Researcher: The target is the protein component of ribonuclease P from Chloroflexota: MSLSTKKRIKRPEEFHYVFECGRRYSSRFVNVIVSRNEFGYSRLGLAVGKRVGNAVTRNLVKRRLRNIFSLMDTISGWDVVIVAKYGCSDASFTKLTLVIRKLLLRAGVSMHSPRSYGNGTL

The starting design is a 75-residue minibinder: QEEEEEEEEQKKLRNLQHLFFYYYFLDDGDDAAKKAKETFKLIMKQAKKLKKKGLLTSNEAKALELLMEMYGKEQ

Predicted starting complex, target first:
Amino acid sequence: MSLSTKKRIKRPEEFHYVFECGRRYSSRFVNVIVSRNEFGYSRLGLAVGKRVGNAVTRNLVKRRLRNIFSLMDTISGWDVVIVAKYGCSDASFTKLTLVIRKLLLRAGVSMHSPRSYGNGTL
Amino acid sequence: QEEEEEEEEQKKLRNLQHLFFYYYFLDDGDDAAKKAKETFKLIMKQAKKLKKKGLLTSNEAKALELLMEMYGKEQ
Repeated sequence: MSLSTKKRIKRPEEFHYVFECGRRYSSRFVNVIVSRNEFGYSRLGLAVGKRVGNAVTRNLVKRRLRNIFSLMDTISGWDVVIVAKYGCSDASFTKLTLVIRKLLLRAGVSMHSPRSYGNGTL
Repeated sequence: QEEEEEEEEQKKLRNLQHLFFYYYFLDDGDDAAKKAKETFKLIMKQAKKLKKKGLLTSNEAKALELLMEMYGKEQ
């Protein structure tokens, strides 16, 4: 499912705010920067620049990242910016999904992190 | 007046960053890329100016570091 316009970060000043005030989580293929917002929902911003590839490649990467984000159960009230790095287009969908899931779980934005409960009371 | 001057200098850096993101996200070929590169140079110049005056906040420095990682050193 693709994100609606109201669930997308589109304005330059909003991207800048996330860069300035957000918390960064890095991997080889992407940086994920997260910031609280005052909306009752989460928004996705994508920064896929020319170093990633030509227009066709950039559009493929954007679509892939949107689809991956749609698979995540995110807590409402987060602005999430995903910055594609050089080489991001070479990563498989499965690899990118695992990477982004890990980063979002570490950021506290995703709800499907298994906590190490085990027999937690022990 | 000092507060007003400081606010204007920080506003300039903020506006340059907004302008950079505007050009960075345009898919207009060489024209947008040239303007993004030029704006990036202006950002670095203004950031050095603010740093010399002690007006560059830690949050602004973090944002600039991320911007340099995203865009700087690109060939």

Where do they meet?

Modeller: The site includes helical target residues P12, E13, F15, H16, F19 and E20, strand residues R24, A47 and V83, and the stretch from V48 to R51. The binder's first helix lies along P12 to F19, and its third helix covers F19, E20 and R24. All structures and binding outcomes here are computed, not measured.

Researcher: What does Y22→K do in the binder's first helix?

Modeller: It is predicted to bind far better and becomes the best design so far. Tyrosine only grazes target P12, whereas lysine rests against it, and binder L26 gains contact with target K10 and R11. A slimmer, flexible side chain may let this helix settle closer, although binder E69 loses its salt bridge to target K85.

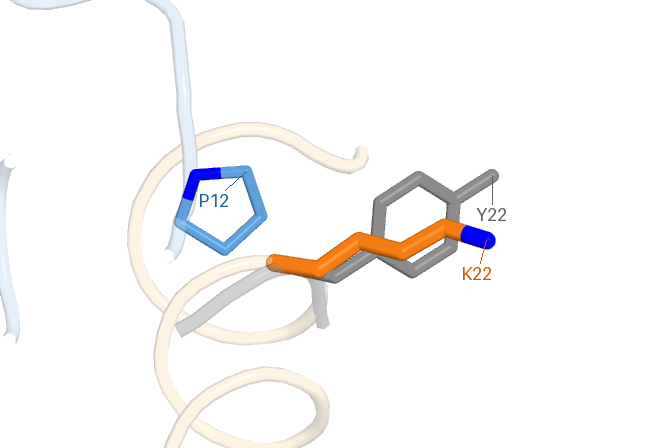
Y22→K beside target P12, with the old side chain gray, the new one orange and target residues blue. These views use one predicted model apiece and draw its polar contacts as dashes; only those that persist from model to model count as bonds in the text.

Researcher: With K22 in place, how does H18→I fare on the same helix?

Modeller: It is less likely to bind, by the model, so H18 stays. Isoleucine still touches target P12, E13 and H16 but cannot make histidine's hydrogen bond to H16. Binder F21 also loses target P12, and F25 loses target F15, so the cost may lie in the surrounding packing.

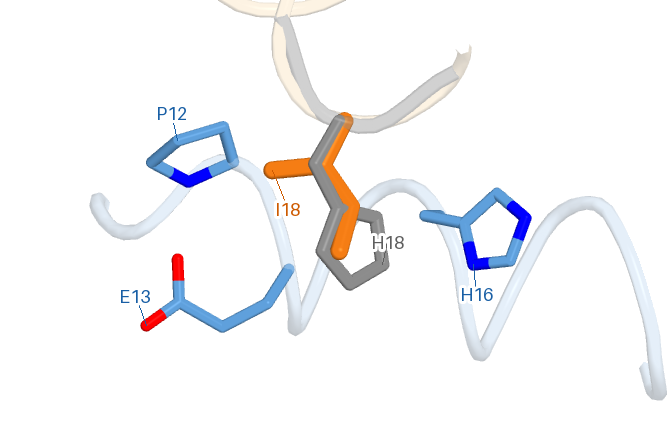
H18→I with target P12, E13 and H16.

Researcher: And E60→I, in the third helix?

Modeller: That is far inferior by the score and is dropped. Glutamate sits near target E20, so removing it should ease repulsion, but isoleucine finds no lasting partner. Across the interface, binder Y24 loses target A47, and L26 loses target K10 and R11. The local contacts don't explain so large a fall.

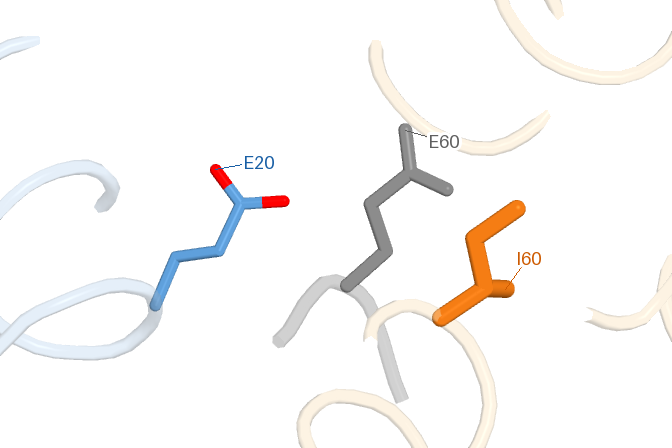
E60→I near target E20.

Researcher: What about F25→A/L26→M/N59→Q?

Modeller: The combination is predicted to bind worse and is not kept. Binder F25 lies against target F15, F19, L46 and A47, while alanine only brushes K10. Methionine gives up leucine's contacts from target K10 to F15, and Q59 touches target E20 as asparagine does. The binder shifts, and its H18 leaves target H16. Lost hydrophobic packing is a plausible cause, but no mutation is isolated.

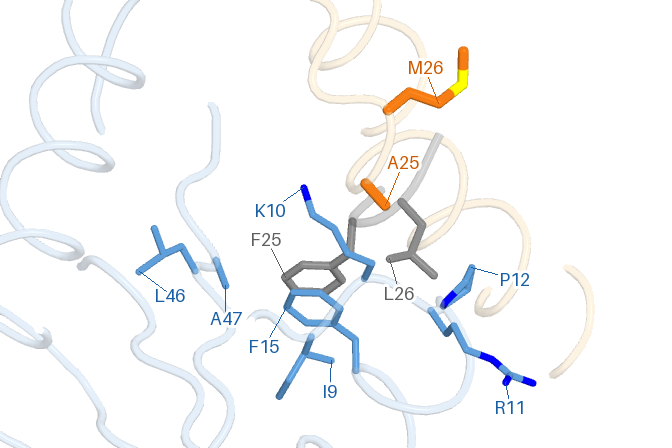
F25→A/L26→M with target residues including K10, P12, F15, L46 and A47.

Researcher: What happens with E69→Y, late in the third helix?

Modeller: By the model it is far less likely to bind, and E69 remains. Glutamate forms a salt bridge with target R24; tyrosine leans on target K85 instead. An uncharged ring probably cannot replace that charge pairing on this basic part of the target.

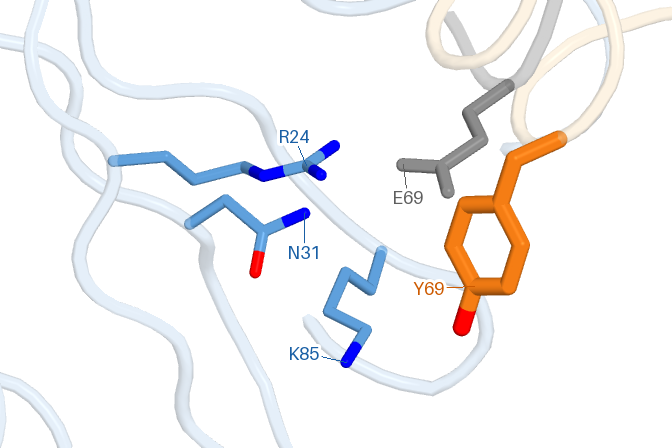
E69→Y with target R24, N31 and K85.

Researcher: How does N59→K/M70→S/E74→Q compare?

Modeller: It is superior by the score and becomes the best design so far. Binder position 59 moves from target E20 to C21. Serine keeps only a trace of methionine's packing on target F19, A47 and V83, and glutamine gives up E74's contacts with target G49, K50 and R51. Lysine may suit the acidic surroundings of E20, but the mostly lost contacts don't explain the gain, and the credit belongs to the set.

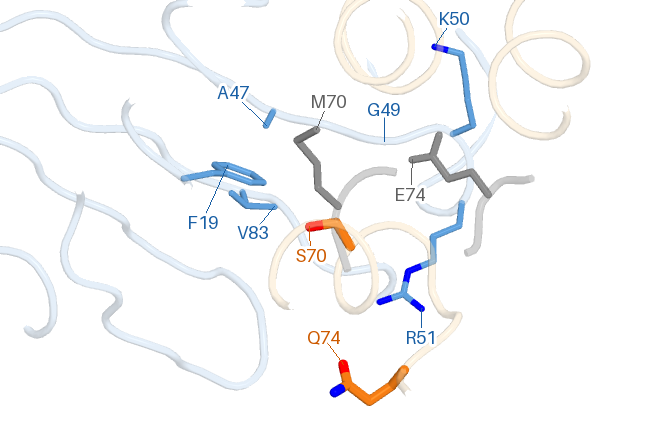
M70→S/E74→Q with target F19, A47, G49, K50, R51 and V83.

Researcher: Carrying those forward, what does F21→I do in the first helix?

Modeller: It is predicted to bind better, making it the best design so far. Isoleucine covers the same target residues as phenylalanine: P12, F15, H16 and F19. Binder K22 regains P12, lost in the previous trial, Y24 hydrogen-bonds to the backbone of target R51, and the F25 backbone bonds to target K62. The smaller hydrophobic side chain may fill this patch while letting its neighbours seat better.

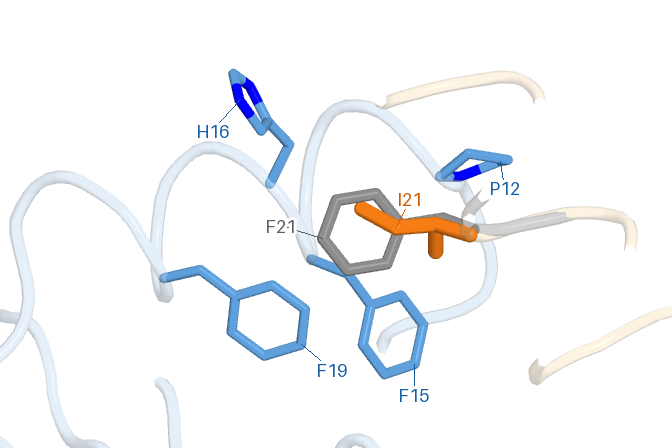
F21→I with target P12, F15, H16 and F19.

Researcher: On that design, what comes of Q17→A/H18→R/Y71→E?

Modeller: It is about level by the score, so nothing is adopted. Alanine and arginine both give up hydrogen bonds to target H16, though arginine still lies against P12, E13 and H16, and binder E60 picks up a bond to H16. Position 71 hardly reaches target R51 either way. The original bonds appear replaceable here.

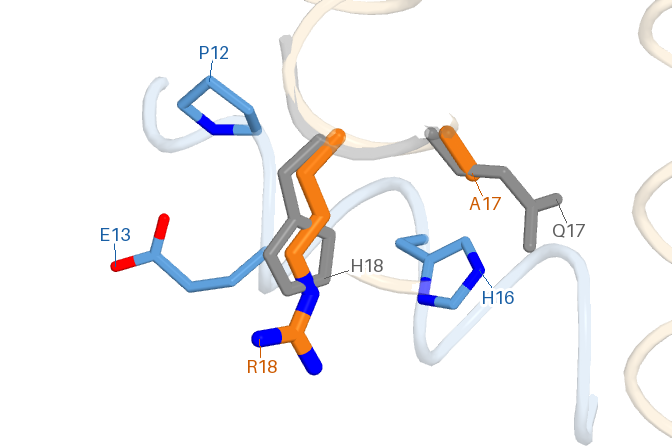
Q17→A/H18→R with target P12, E13 and H16.

Researcher: What does H18→I do in this background?

Modeller: This time it is predicted to bind about as well, and H18 is retained. Isoleucine again keeps the packing on target P12, E13 and H16 without the hydrogen bond, while binder F25 gains target F19. The earlier penalty therefore seems to depend on the surrounding residues.

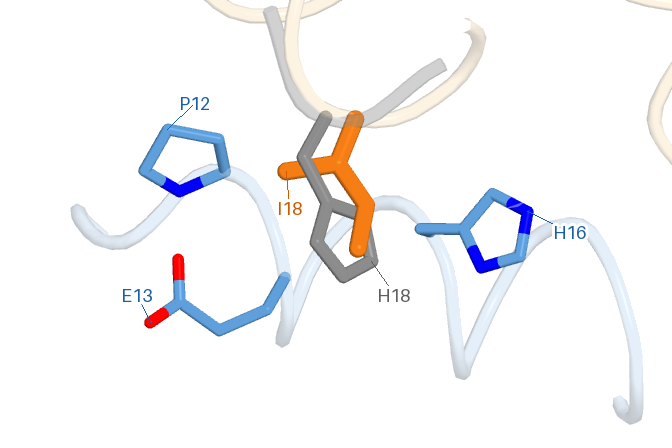
H18→I against target P12, E13 and H16.

Researcher: And L66→W, in the third helix?

Modeller: The model makes it less likely to bind, so leucine stays. Tryptophan keeps target F19 and R24 and adds N31, I33 and V83. However, binder K22 loses target P12, and the hydrogen bonds from Y24 to target R51 and F25 to target K62 disappear. The bulky ring may gain local contact at the expense of the first helix's fit.

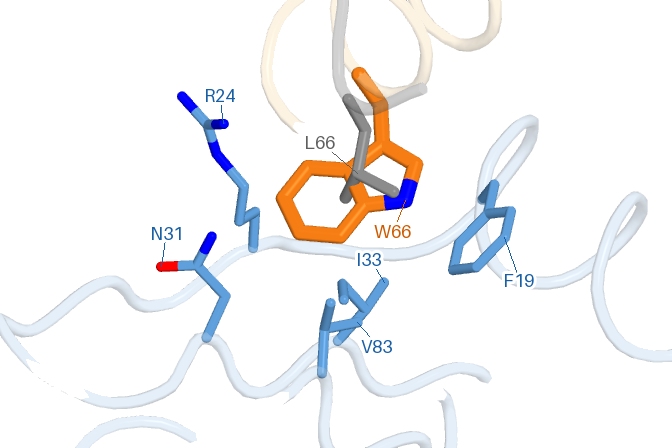
L66→W with target F19, R24, N31, I33 and V83.

Researcher: How about F25→M/D28→H/L67→I?

Modeller: It is predicted to bind far worse and is set aside. Methionine keeps target A47, adds F19 and makes a backbone bond with V48, but lacks phenylalanine's packing on V48, G49 and V83. Histidine loses the salt bridge from binder loop residue D28 to target R58, and isoleucine loses L67's contact with target F19. Any of these losses could contribute.

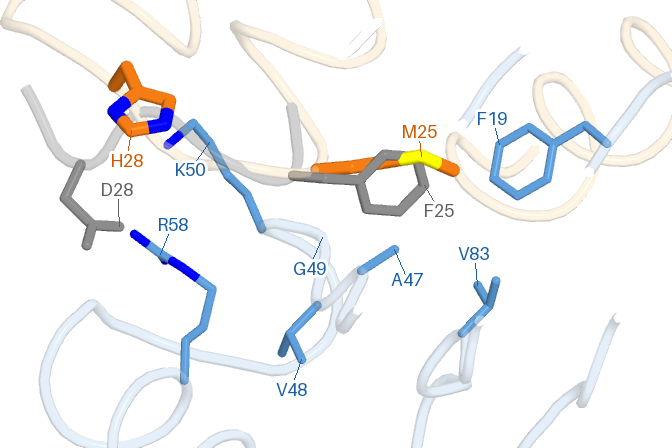
F25→M/D28→H with target residues including F19, A47, V48, R58 and V83.

Researcher: What is the result of Q17→I/A32→S/E60→I?

Modeller: By the model it is about as likely to bind, and the best design so far stands. I17 touches target H16 without a hydrogen bond, S32 in the second helix gains one to target K50, and I60 just grazes target E20. The steep cost of E60→I alone does not recur, perhaps because of the new background or the accompanying mutations.

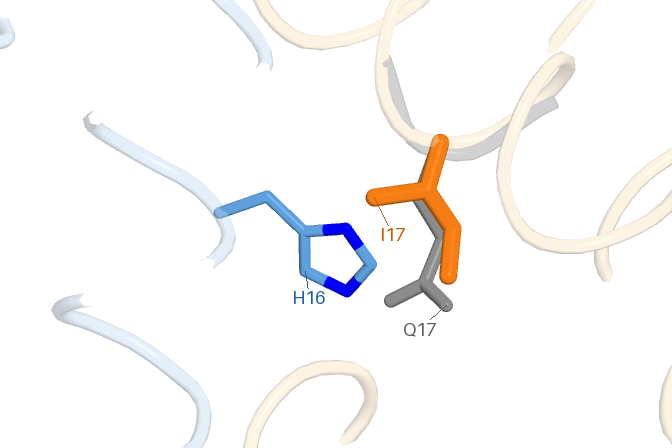
Q17→I beside target H16.

Researcher: What about E6→D, near the binder's N-terminus?

Modeller: The score is essentially unchanged, and E6 stays. Neither side chain makes lasting contact with the target, so shortening it while keeping its charge presumably matters little.

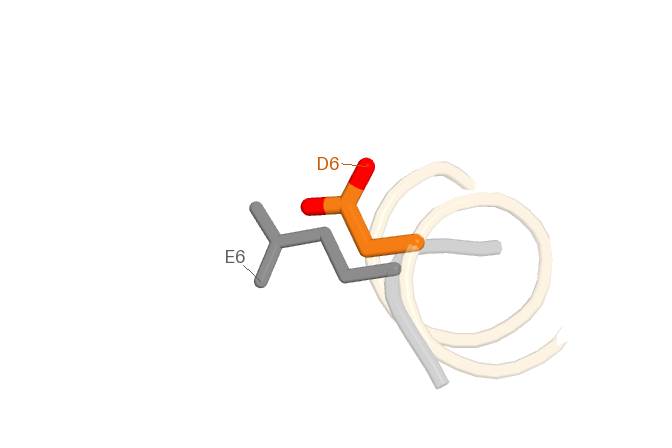
E6→D, with no target residue close enough to be drawn.

Researcher: And Q74→Y, in the tail?

Modeller: Predicted binding is much the same, so it is not taken up. Glutamine only skims target R51, and tyrosine finds no stable partner. The ring seems to have nothing to pack against.

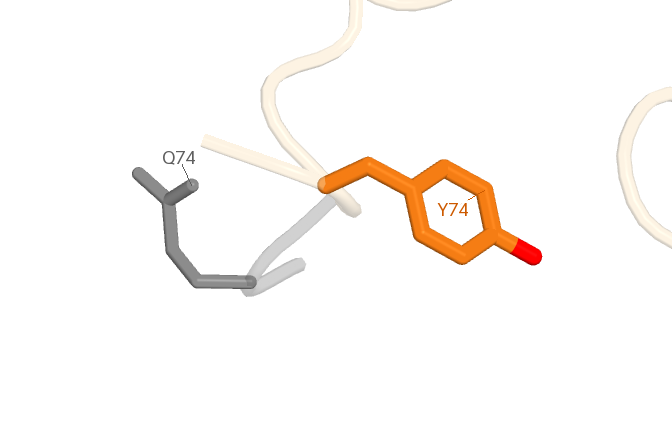
Q74→Y, with no target residue near enough to be shown.

Researcher: How does H18→R/L66→V/G72→A do?

Modeller: It roughly ties by the score and is not kept. Arginine again preserves the packing on target P12, E13 and H16. Valine holds target F19 and trades R24 for I33, while position 72 stays at the fringe of target R51. In this combination a smaller hydrophobic residue at 66 appears tolerated.

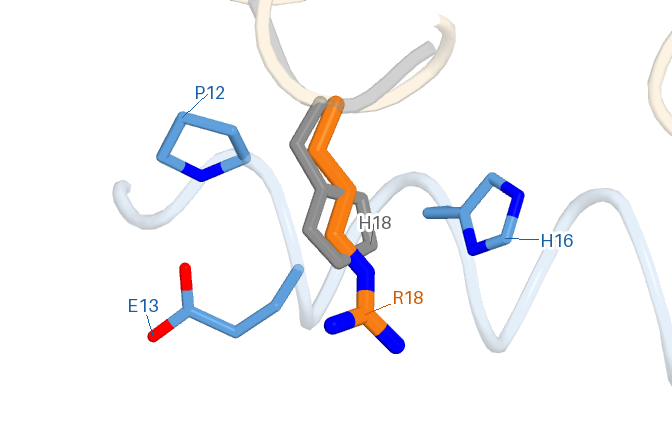
H18→R with target P12, E13 and H16.

Researcher: What does A32→D do in the second helix?

Modeller: It is predicted to bind neither better nor worse, and A32 remains. Aspartate could in principle pair with target K50, but like alanine it scarcely reaches it, and no salt bridge forms.

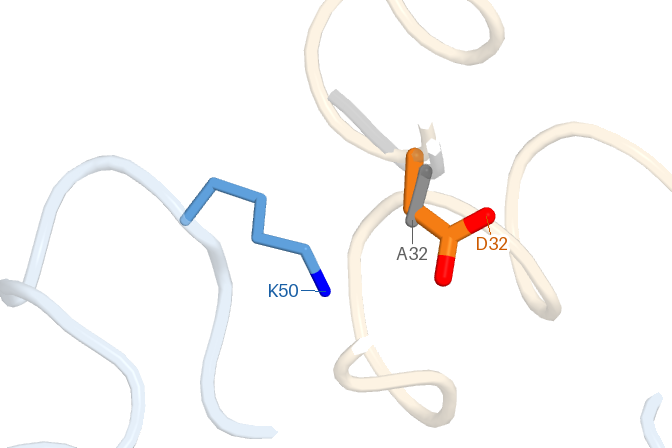
A32→D near target K50.

Researcher: And D28→E/K59→R/Q75→V?

Modeller: The model finds it about equally likely to bind, so it is not adopted. E28 keeps the salt bridge to target R58 and adds one to target K62. R59 trades contact with target C21 for a salt bridge to E20, and position 75 stays off the target. The extra pairs bring no net gain, perhaps because exposed charges are already well satisfied by water.

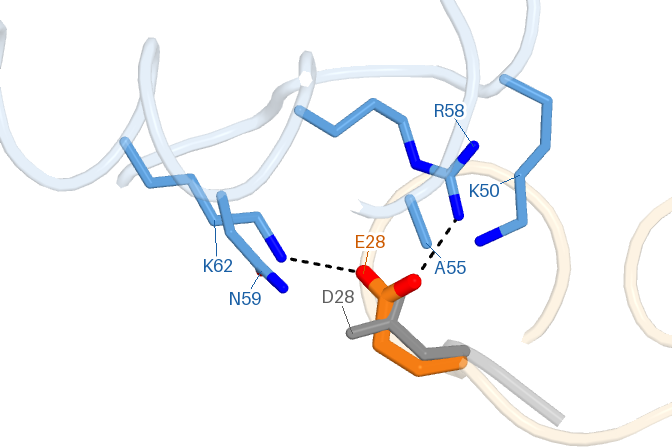
D28→E with target K50, A55, R58, N59 and K62.

Researcher: Which design is best overall, and what does this target want?

Modeller: The best carries F21→I/Y22→K/N59→K/M70→S/E74→Q. It is predicted to bind far better than the start, with a confidently modelled interface: QEEEEEEEEQKKLRNLQHLFIKYYFLDDGDDAAKKAKETFKLIMKQAKKLKKKGLLTSKEAKALELLMESYGKQQ

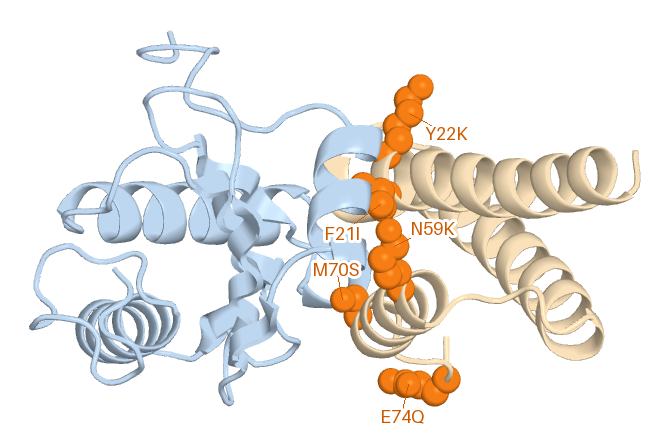
The final complex, with the target pale blue, the binder pale orange and side chains that differ from the start as orange spheres.

Modeller: The predictions favor well-fitted hydrophobic packing bordered by complementary charges. On the binder's first helix, that means isoleucine over phenylalanine at 21, against target P12, F15, H16 and F19, and lysine over tyrosine at 22. Binder Y24 lies along target G49 to R51, F25 covers A47 to G49 and V83, and L26 rests on P12 and F15. Both designs replacing F25 fare worse, though each carries other mutations.

On the third helix, the predictions favor modest hydrophobic residues around target F19, as with binder A63, L66 and L67, and glutamate at 69 facing target R24. An acid at binder 28 facing target R58 and a basic residue at 59 near target E20 and C21 also fit, though neither is tested alone.

They disfavor tryptophan at binder 66 and tyrosine at 69, while replacing H18 or E60 is costly in one setting and harmless in another. The mutations at 6 and 32, and Q74→Y, change little, and extra contacts alone do not ensure better predicted binding.